# Side-chain substitutions in a nanobody against a DUF3240 family protein

Target, a DUF3240 family protein: MEYLLRLNIPPNLEEDVVDFLLGSDGIKGFQSLPVRGHGLAGAMSIAEQVAGRRQRIQFEIMLDADRLDALLQRLEEAFPVRDAIYWVTPIVRSGRLLATADS

Starting nanobody, numbered sequentially along its chain: QVQLQESGGGLVQAGGSLRLSCAASGSIISSRNNGWYRQAPGKQRELLASITRRGYAFYADSVKDRFTISRDNAKNTVYLQINSLKPEDTAVYYCNSRDFLRGDGLEQYWGQGTQVTVSS

Modelled complex:
Amino acid sequence: MEYLLRLNIPPNLEEDVVDFLLGSDGIKGFQSLPVRGHGLAGAMSIAEQVAGRRQRIQFEIMLDADRLDALLQRLEEAFPVRDAIYWVTPIVRSGRLLATADS
Amino acid sequence: QVQLQESGGGLVQAGGSLRLSCAASGSIISSRNNGWYRQAPGKQRELLASITRRGYAFYADSVKDRFTISRDNAKNTVYLQINSLKPEDTAVYYCNSRDFLRGDGLEQYWGQGTQVTVSS
Repeated sequence: MEYLLRLNIPPNLEEDVVDFLLGSDGIKGFQSLPVRGHGLAGAMSIAEQVAGRRQRIQFEIMLDADRLDALLQRLEEAFPVRDAIYWVTPIVRSGRLLATADS
Repeated sequence: QVQLQESGGGLVQAGGSLRLSCAASGSIISSRNNGWYRQAPGKQRELLASITRRGYAFYADSVKDRFTISRDNAKNTVYLQINSLKPEDTAVYYCNSRDFLRGDGLEQYWGQGTQVTVSS
């Protein structure tokens, strides 16, 4: 079972996180996107801080479900950023578009 | 062999300042995450500040307006400037180095500590 971990961070941290993920075992792939942060209603007082920020980086990280807790712990230890947020969704299906054909 | 050594501690009056240094024999400052911690007698060691491999700094809320972490890669040294000191800042201060690029970050180096004592 695979998960998609989305991690939202300050832009100045992007390259540290890229280096970290490139060195991590169990990561099937990742990408990062520039996004504009608007506060999260009712989520936490972080909404006040995030609403003041114009630009964030969102990482999208594909990994096996049994690797998630270890990765989150390592991320927390390496990057103790108060205003970083994450969420996780299950991946129903993933694959290469041009898979090895049985033809 | 790689080692970390803290210096710059001592006795200071409340409201004073100190600059702590952590020198390394080798490249374990510029290629790693570096942190400063403190431990008062009978208390757990607490993280005060850390700096990432690329220079992003983090601070505990209790010190974020008074302490500044910095790093000089040419000297293999990380610093902690500690200002507006209070008696409750009295503790042994430790530096730490961790590599999160390889393994799980379990390998870490600690210094021996330097005592900071703040008198009222």

All structures and binding effects described here are computed predictions, not measurements.

## 1. Positions 53, 55 and 104

The first mutant changes R to S at position 53 and G to T at position 55, both in CDR2, and D to Y at position 104 in CDR3. In the starting nanobody, R53 forms a salt bridge with target D19 and a backbone hydrogen bond to target D16. G55 grazes target D16, and D104 lies against target R74.

The mutant ranks far worse, so the starting design remains the incumbent. The model cannot place it reliably on the target. Losing a positive charge beside an acidic helix may contribute, but the substitutions cannot be separated.

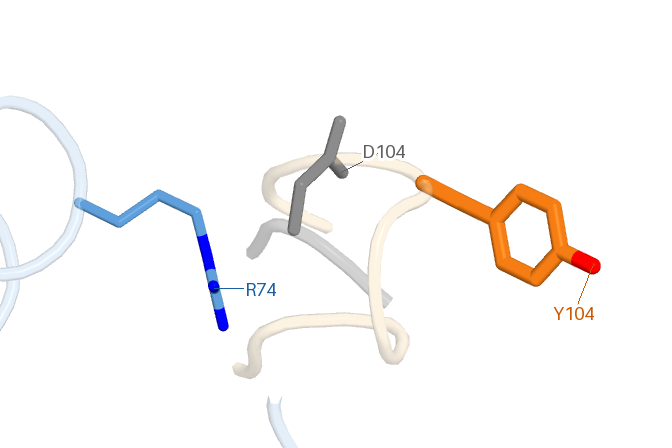
D to Y at position 104 near target R74, with the mutant laid onto the earlier pose (old side chain gray, new orange, target blue). Throughout, dashed lines are the polar contacts of just the one model drawn; the discussion ignores those that don't recur across predictions.

## 2. Position 98

This mutant changes R to K at position 98 in CDR3, where the arginine forms a salt bridge with target E77.

It is predicted to bind more tightly and becomes the incumbent. K98 keeps the salt bridge and also rests against E77, while binder D104 gains a salt bridge with target R67. The slimmer lysine probably supplies the same charge with a better fit.

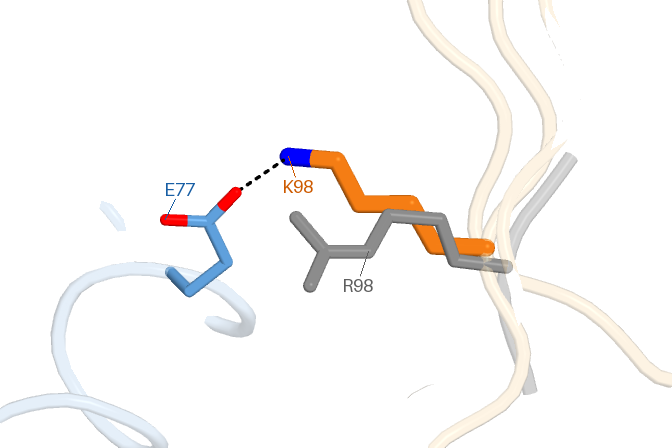
R to K at position 98, with target E77.

## 3. Position 30

The substitution is S to G at position 30, a CDR1 site with no steady target contact.

The ranking is essentially unchanged, and the incumbent keeps S30. Glycine makes no steady contact either, which probably explains the indifference. A new hydrogen bond from binder D104 to the backbone of target D25 brings no evident benefit.

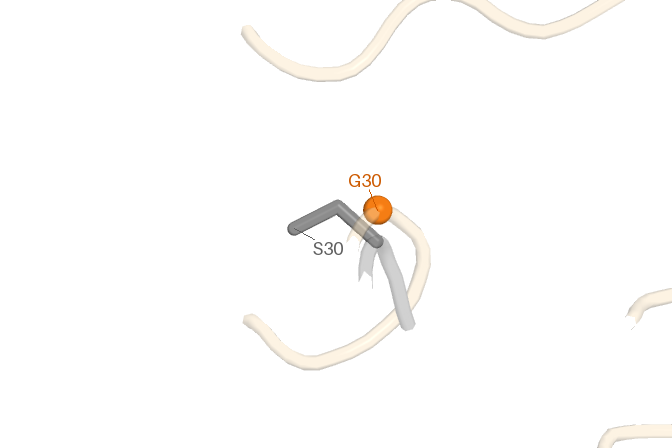
S to G at position 30, with no target residue close enough to draw.

## 4. Positions 52, 53 and 98

Here the substitutions are T to V at position 52, R to L at position 53 and K to L at position 98. T52, in CDR2, hydrogen-bonds to target D16 and sits against both it and target F79. R53 and K98 pair with target D19 and E77, respectively.

The predicted effect is strongly negative, and the incumbent stands. V52 touches target L13, D16 and F79 but has no hydroxyl to donate a hydrogen bond. L53 makes a backbone hydrogen bond to target D16, and L98 only brushes target E77 and A78. Although binder R54 gains polar contacts, replacing the partners of acidic residues with hydrocarbon probably costs more.

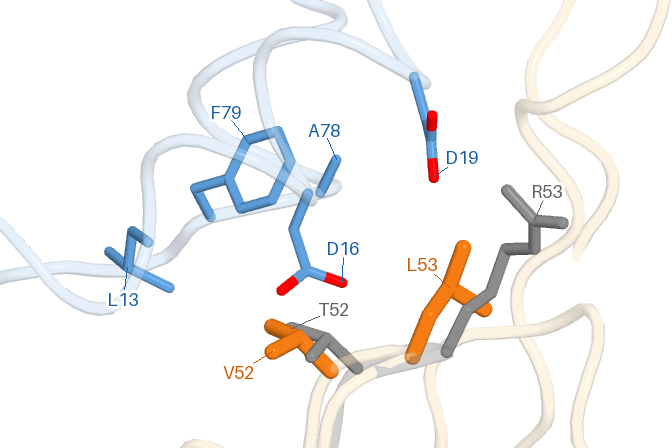
T to V at position 52 and R to L at position 53, with target L13, D16, D19, A78 and F79.

## 5. Positions 58 and 108

This mutant combines F to I at position 58 in CDR2 with Q to E at position 108 in CDR3. F58 covers target L13 and the target loop residues F79, P80 and V81. Q108 has no steady contact.

The pair ranks better, and both substitutions enter the incumbent. I58 gives up L13 but keeps the loop contacts, and binder R53 recovers its backbone hydrogen bond to target D16. The smaller side chain may let CDR2 settle more comfortably. E108 lies near the like charge of target E77, which offers no obvious advantage, though neither substitution is tested alone.

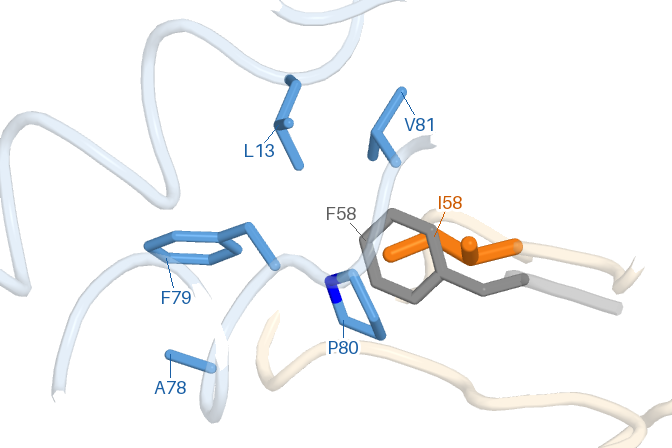
F to I at position 58, with target L13, A78, F79, P80 and V81.

## 6. Positions 100, 103 and 108

CDR3 receives F to G at position 100, G to K at position 103 and E to Q at position 108. F100 nestles against target F20, R74, E77 and A78. G103 skims target D25, and E108 is near target E77.

By the model, this mutant is much less likely to bind, and it is dropped. G100 retains only a faint contact with target F20, K103 grazes target G23, and Q108 has no steady partner. Binder K98 and D104 also lose their salt bridges. Removing the phenyl ring plausibly deprives the loop of an anchor.

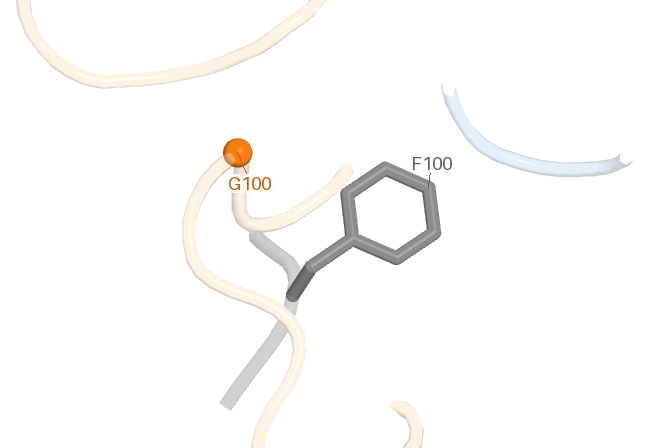
F to G at position 100, with the old binder laid onto the new pose and no target residue close enough to draw.

## 7. Positions 33, 53 and 103

The substitutions are N to R at position 33, R to I at position 53 and G to A at position 103. N33, in CDR1, hydrogen-bonds to the backbone of target A78. The backbone of R53 bonds to target D16, and G103 lightly touches target D25.

Predicted binding is far weaker, so none is kept. No dependable pose emerges. The long arginine may be unable to reproduce the short-range bond of N33, but either other substitution could be responsible.

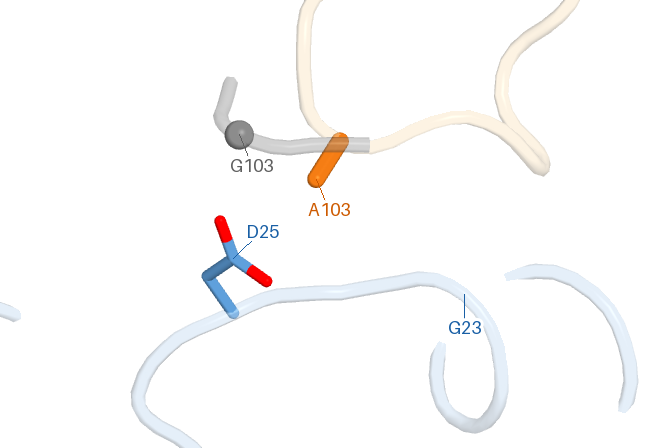
G to A at position 103, with target G23 and D25.

## 8. Positions 54 and 102

This mutant changes R to G at position 54 in CDR2 and R to E at position 102 in CDR3. R54 lies along target E15 and D16, bonds to D16 through its backbone, and forms a salt bridge with target D19. R102 rests on target G23.

It ranks far below the incumbent and is discarded. G54 keeps only the backbone bond, and E102 has no steady contact. Both substitutions remove positive charge facing an acidic surface, a likely source of the penalty.

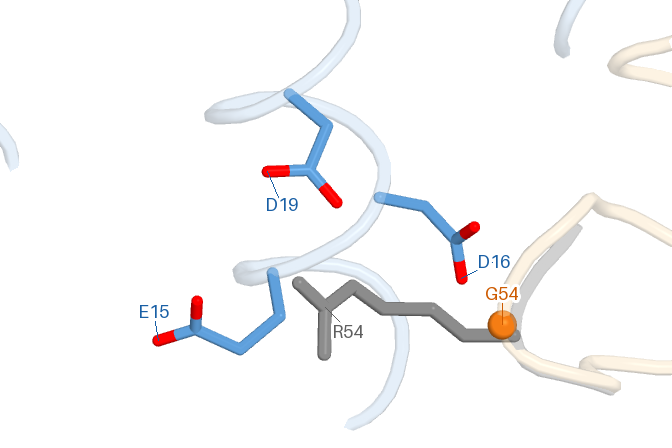
R to G at position 54, with target E15, D16 and D19.

## 9. Position 104

The substitution is D to S at position 104. In the incumbent, D104 forms salt bridges with target R67 and R74, and also lies against R74 and bonds to it through the backbone.

The predicted effect is neutral, and D104 stays. Serine makes only glancing contact with target D25 and R74, while binder G103 gains a backbone hydrogen bond to R74. The salt bridges seem dispensable, perhaps because the neighboring backbone compensates.

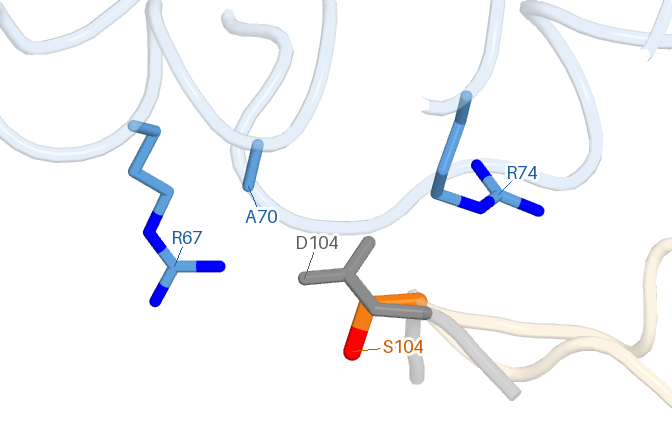
D to S at position 104, with target R67, A70 and R74.

## 10. Positions 54, 101 and 103

This mutant carries R to P at position 54, L to N at position 101 and G to R at position 103. R54 engages target E15, D16 and D19. In CDR3, L101 and G103 only brush target R74 and D25, respectively.

The model rates it far less likely to bind, leaving the incumbent in place. Its position on the target is unresolved. Proline has neither a charge nor a backbone NH and could disrupt the CDR2 contacts, although the CDR3 substitutions may contribute.

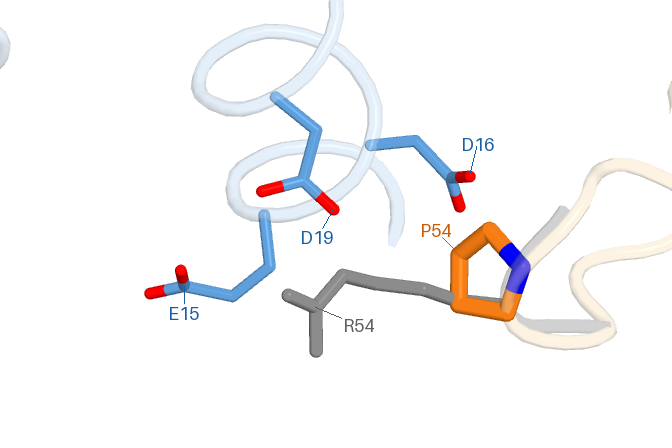
R to P at position 54, laid onto the earlier pose, with target E15, D16 and D19.

## 11. Positions 33, 58 and 104

Next come N to Y at position 33, I to L at position 58 and D to Q at position 104. N33 bonds to the backbone of target A78, I58 covers target F79, P80 and V81, and D104 pairs with target R67 and R74.

The combination ranks far worse and is not retained. Y33 lies against target A78 and F79 without the hydrogen bond, L58 keeps the same partners, and Q104 keeps only the backbone bond to R74. Binder Y56 loses contact with target P10. Since mutant 9 tolerates losing the charge at position 104, the bulky tyrosine is a reasonable suspect.

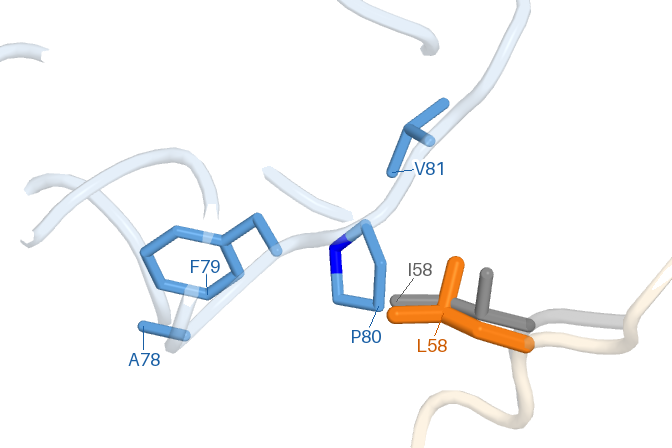
I to L at position 58, with target A78, F79, P80 and V81.

## 12. Position 52

The sole substitution is T to I at position 52. The threonine fits against target D16 and F79 and hydrogen-bonds to D16.

The mutant is predicted to bind much more weakly, so T52 stays. The model finds no convincing arrangement of the complex. Isoleucine, like valine in mutant 4, lacks the hydroxyl, suggesting that this site needs a small hydrogen-bond donor.

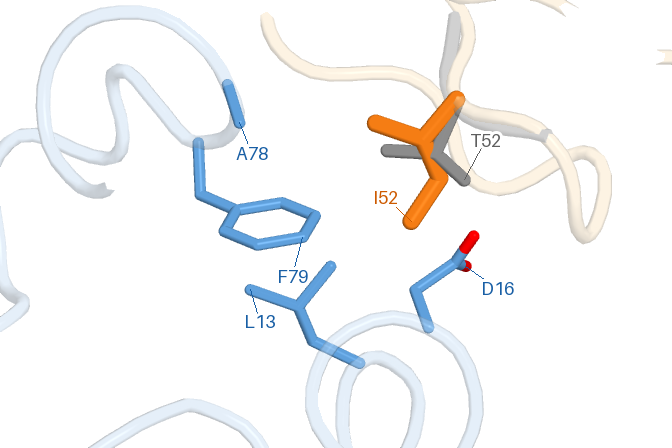
T to I at position 52, laid onto the earlier pose, with target L13, D16, A78 and F79.

## 13. Positions 103 and 105

In CDR3, the substitutions are G to L at position 103 and G to S at position 105. G103 grazes target D25, and the backbone of G105 hydrogen-bonds to target R74.

The predicted effect is sharply negative, and both glycines stay. The mutant cannot be placed with confidence. Glycine allows tight turns and close backbone approaches, which added side chains may obstruct.

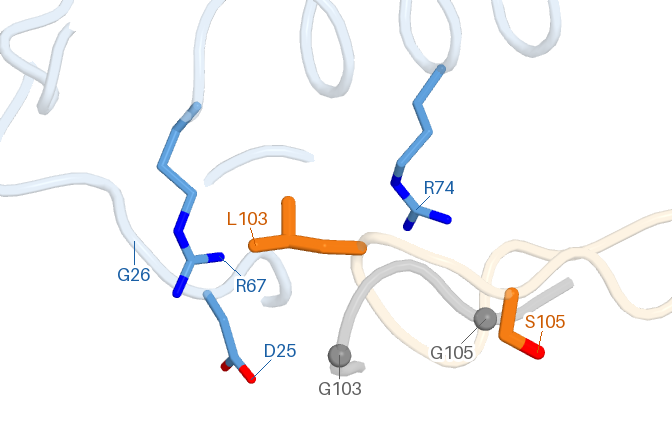
G to L at position 103 and G to S at position 105, laid onto the earlier pose, with target D25, G26, R67 and R74.

## 14. Positions 31, 58 and 98

This mutant changes S to T at position 31, I to F at position 58 and K to R at position 98. S31, in CDR1, has no steady contact. I58 covers target F79, P80 and V81, and K98 pairs with target E77.

It ranks far worse, and the incumbent is unchanged. T31 finds no partner, F58 regains target L13, and R98 scarcely reaches E77. Binder R53 and D104 lose backbone hydrogen bonds. The result agrees with mutants 2 and 5 in suggesting that slimmer side chains suit positions 58 and 98.

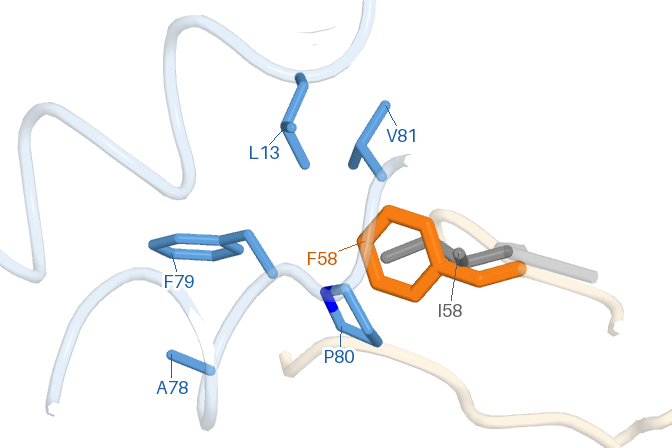
I to F at position 58, with target L13, A78, F79, P80 and V81.

## 15. Positions 53, 99 and 107

The substitutions are R to K at position 53, D to L at position 99 and E to D at position 107. The backbone of R53 bonds to target D16, while the two CDR3 residues have no steady contact.

Tighter binding is predicted, and all three pass into the incumbent. K53 preserves the backbone bond, and L99 and D107 make no steady contact. Binder R102 gains a salt bridge with target D25. Removing a negative charge or reshaping CDR3 may help indirectly, but no single substitution can take the credit.

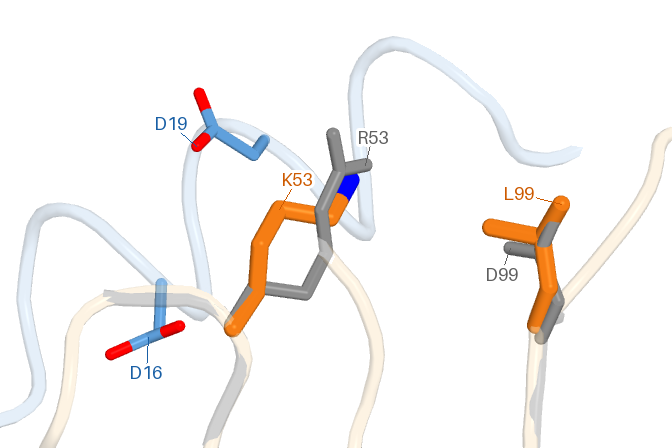
R to K at position 53 and D to L at position 99, with target D16 and D19.

## 16. Position 56

This mutant changes Y to H at position 56 in CDR2, where the tyrosine lies across target P10, N12 and L13.

It ranks about level with the incumbent, which keeps Y56. Histidine loses P10 but still touches N12 and L13, and it hydrogen-bonds to the N12 backbone. Binder I58 also reaches target L13. The gains and losses appear to cancel.

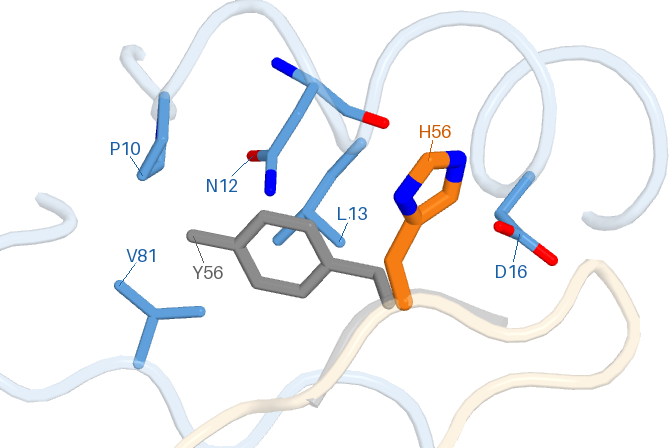
Y to H at position 56, with target P10, N12, L13, D16 and V81.

## 17. Position 100

The substitution is F to M at position 100, where the ring contacts target F20, R74, E77 and A78.

The mutant is predicted to bind more weakly, and F100 is retained. Methionine touches the same residues, so the contacts alone do not explain the loss. A flat, rigid ring may fill the site better than a flexible chain.

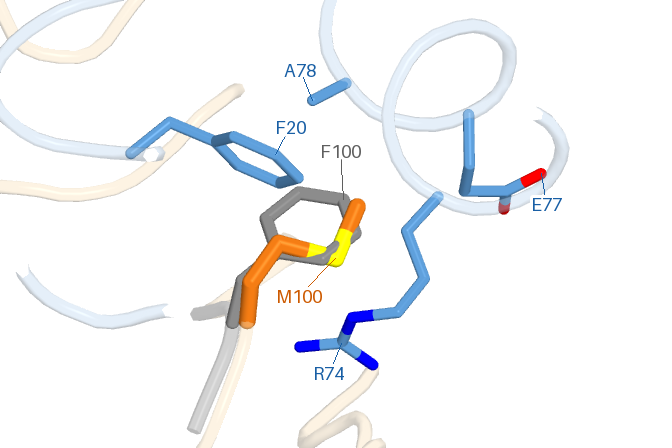
F to M at position 100, with target F20, R74, E77 and A78.

## The resulting design

The best design overall is mutant 15: QVQLQESGGGLVQAGGSLRLSCAASGSIISSRNNGWYRQAPGKQRELLASITKRGYAIYADSVKDRFTISRDNAKNTVYLQINSLKPEDTAVYYCNSKLFLRGDGLDEYWGQGTQVTVSS

It carries K53, I58, K98, L99, D107 and E108 in place of the starting residues. It ranks far better than the starting nanobody, and its predicted interface is moderately confident.

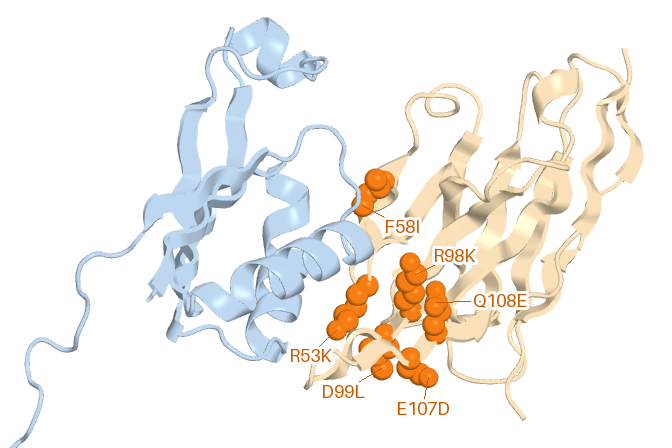
The final complex, with the target pale blue, the binder pale orange and side chains that differ from the start as orange spheres.

## What this target wants from a binder

Along the target's acidic helix, the predictions favor a small hydroxyl side chain at binder position 52, bonded to target D16, and arginine at position 54, paired with target D19. They also lean toward a basic residue at position 53. Against the target's other main helix, they favor lysine at position 98 for E77 and phenylalanine at position 100, which also reaches target F20.

Binder I58 suits the target loop from F79 to V81, and position 56 accepts tyrosine or histidine. Binder N33, R102, G103 and G105 appear worth keeping, although the evidence comes only from combined substitutions. Serine can replace D104 at no clear cost.

The predictions argue against hydrophobic replacements for T52, loss of positive charge facing the acidic surface, bulk at position 33, side chains on the CDR3 glycines at 103 and 105, and removal of the ring at position 100.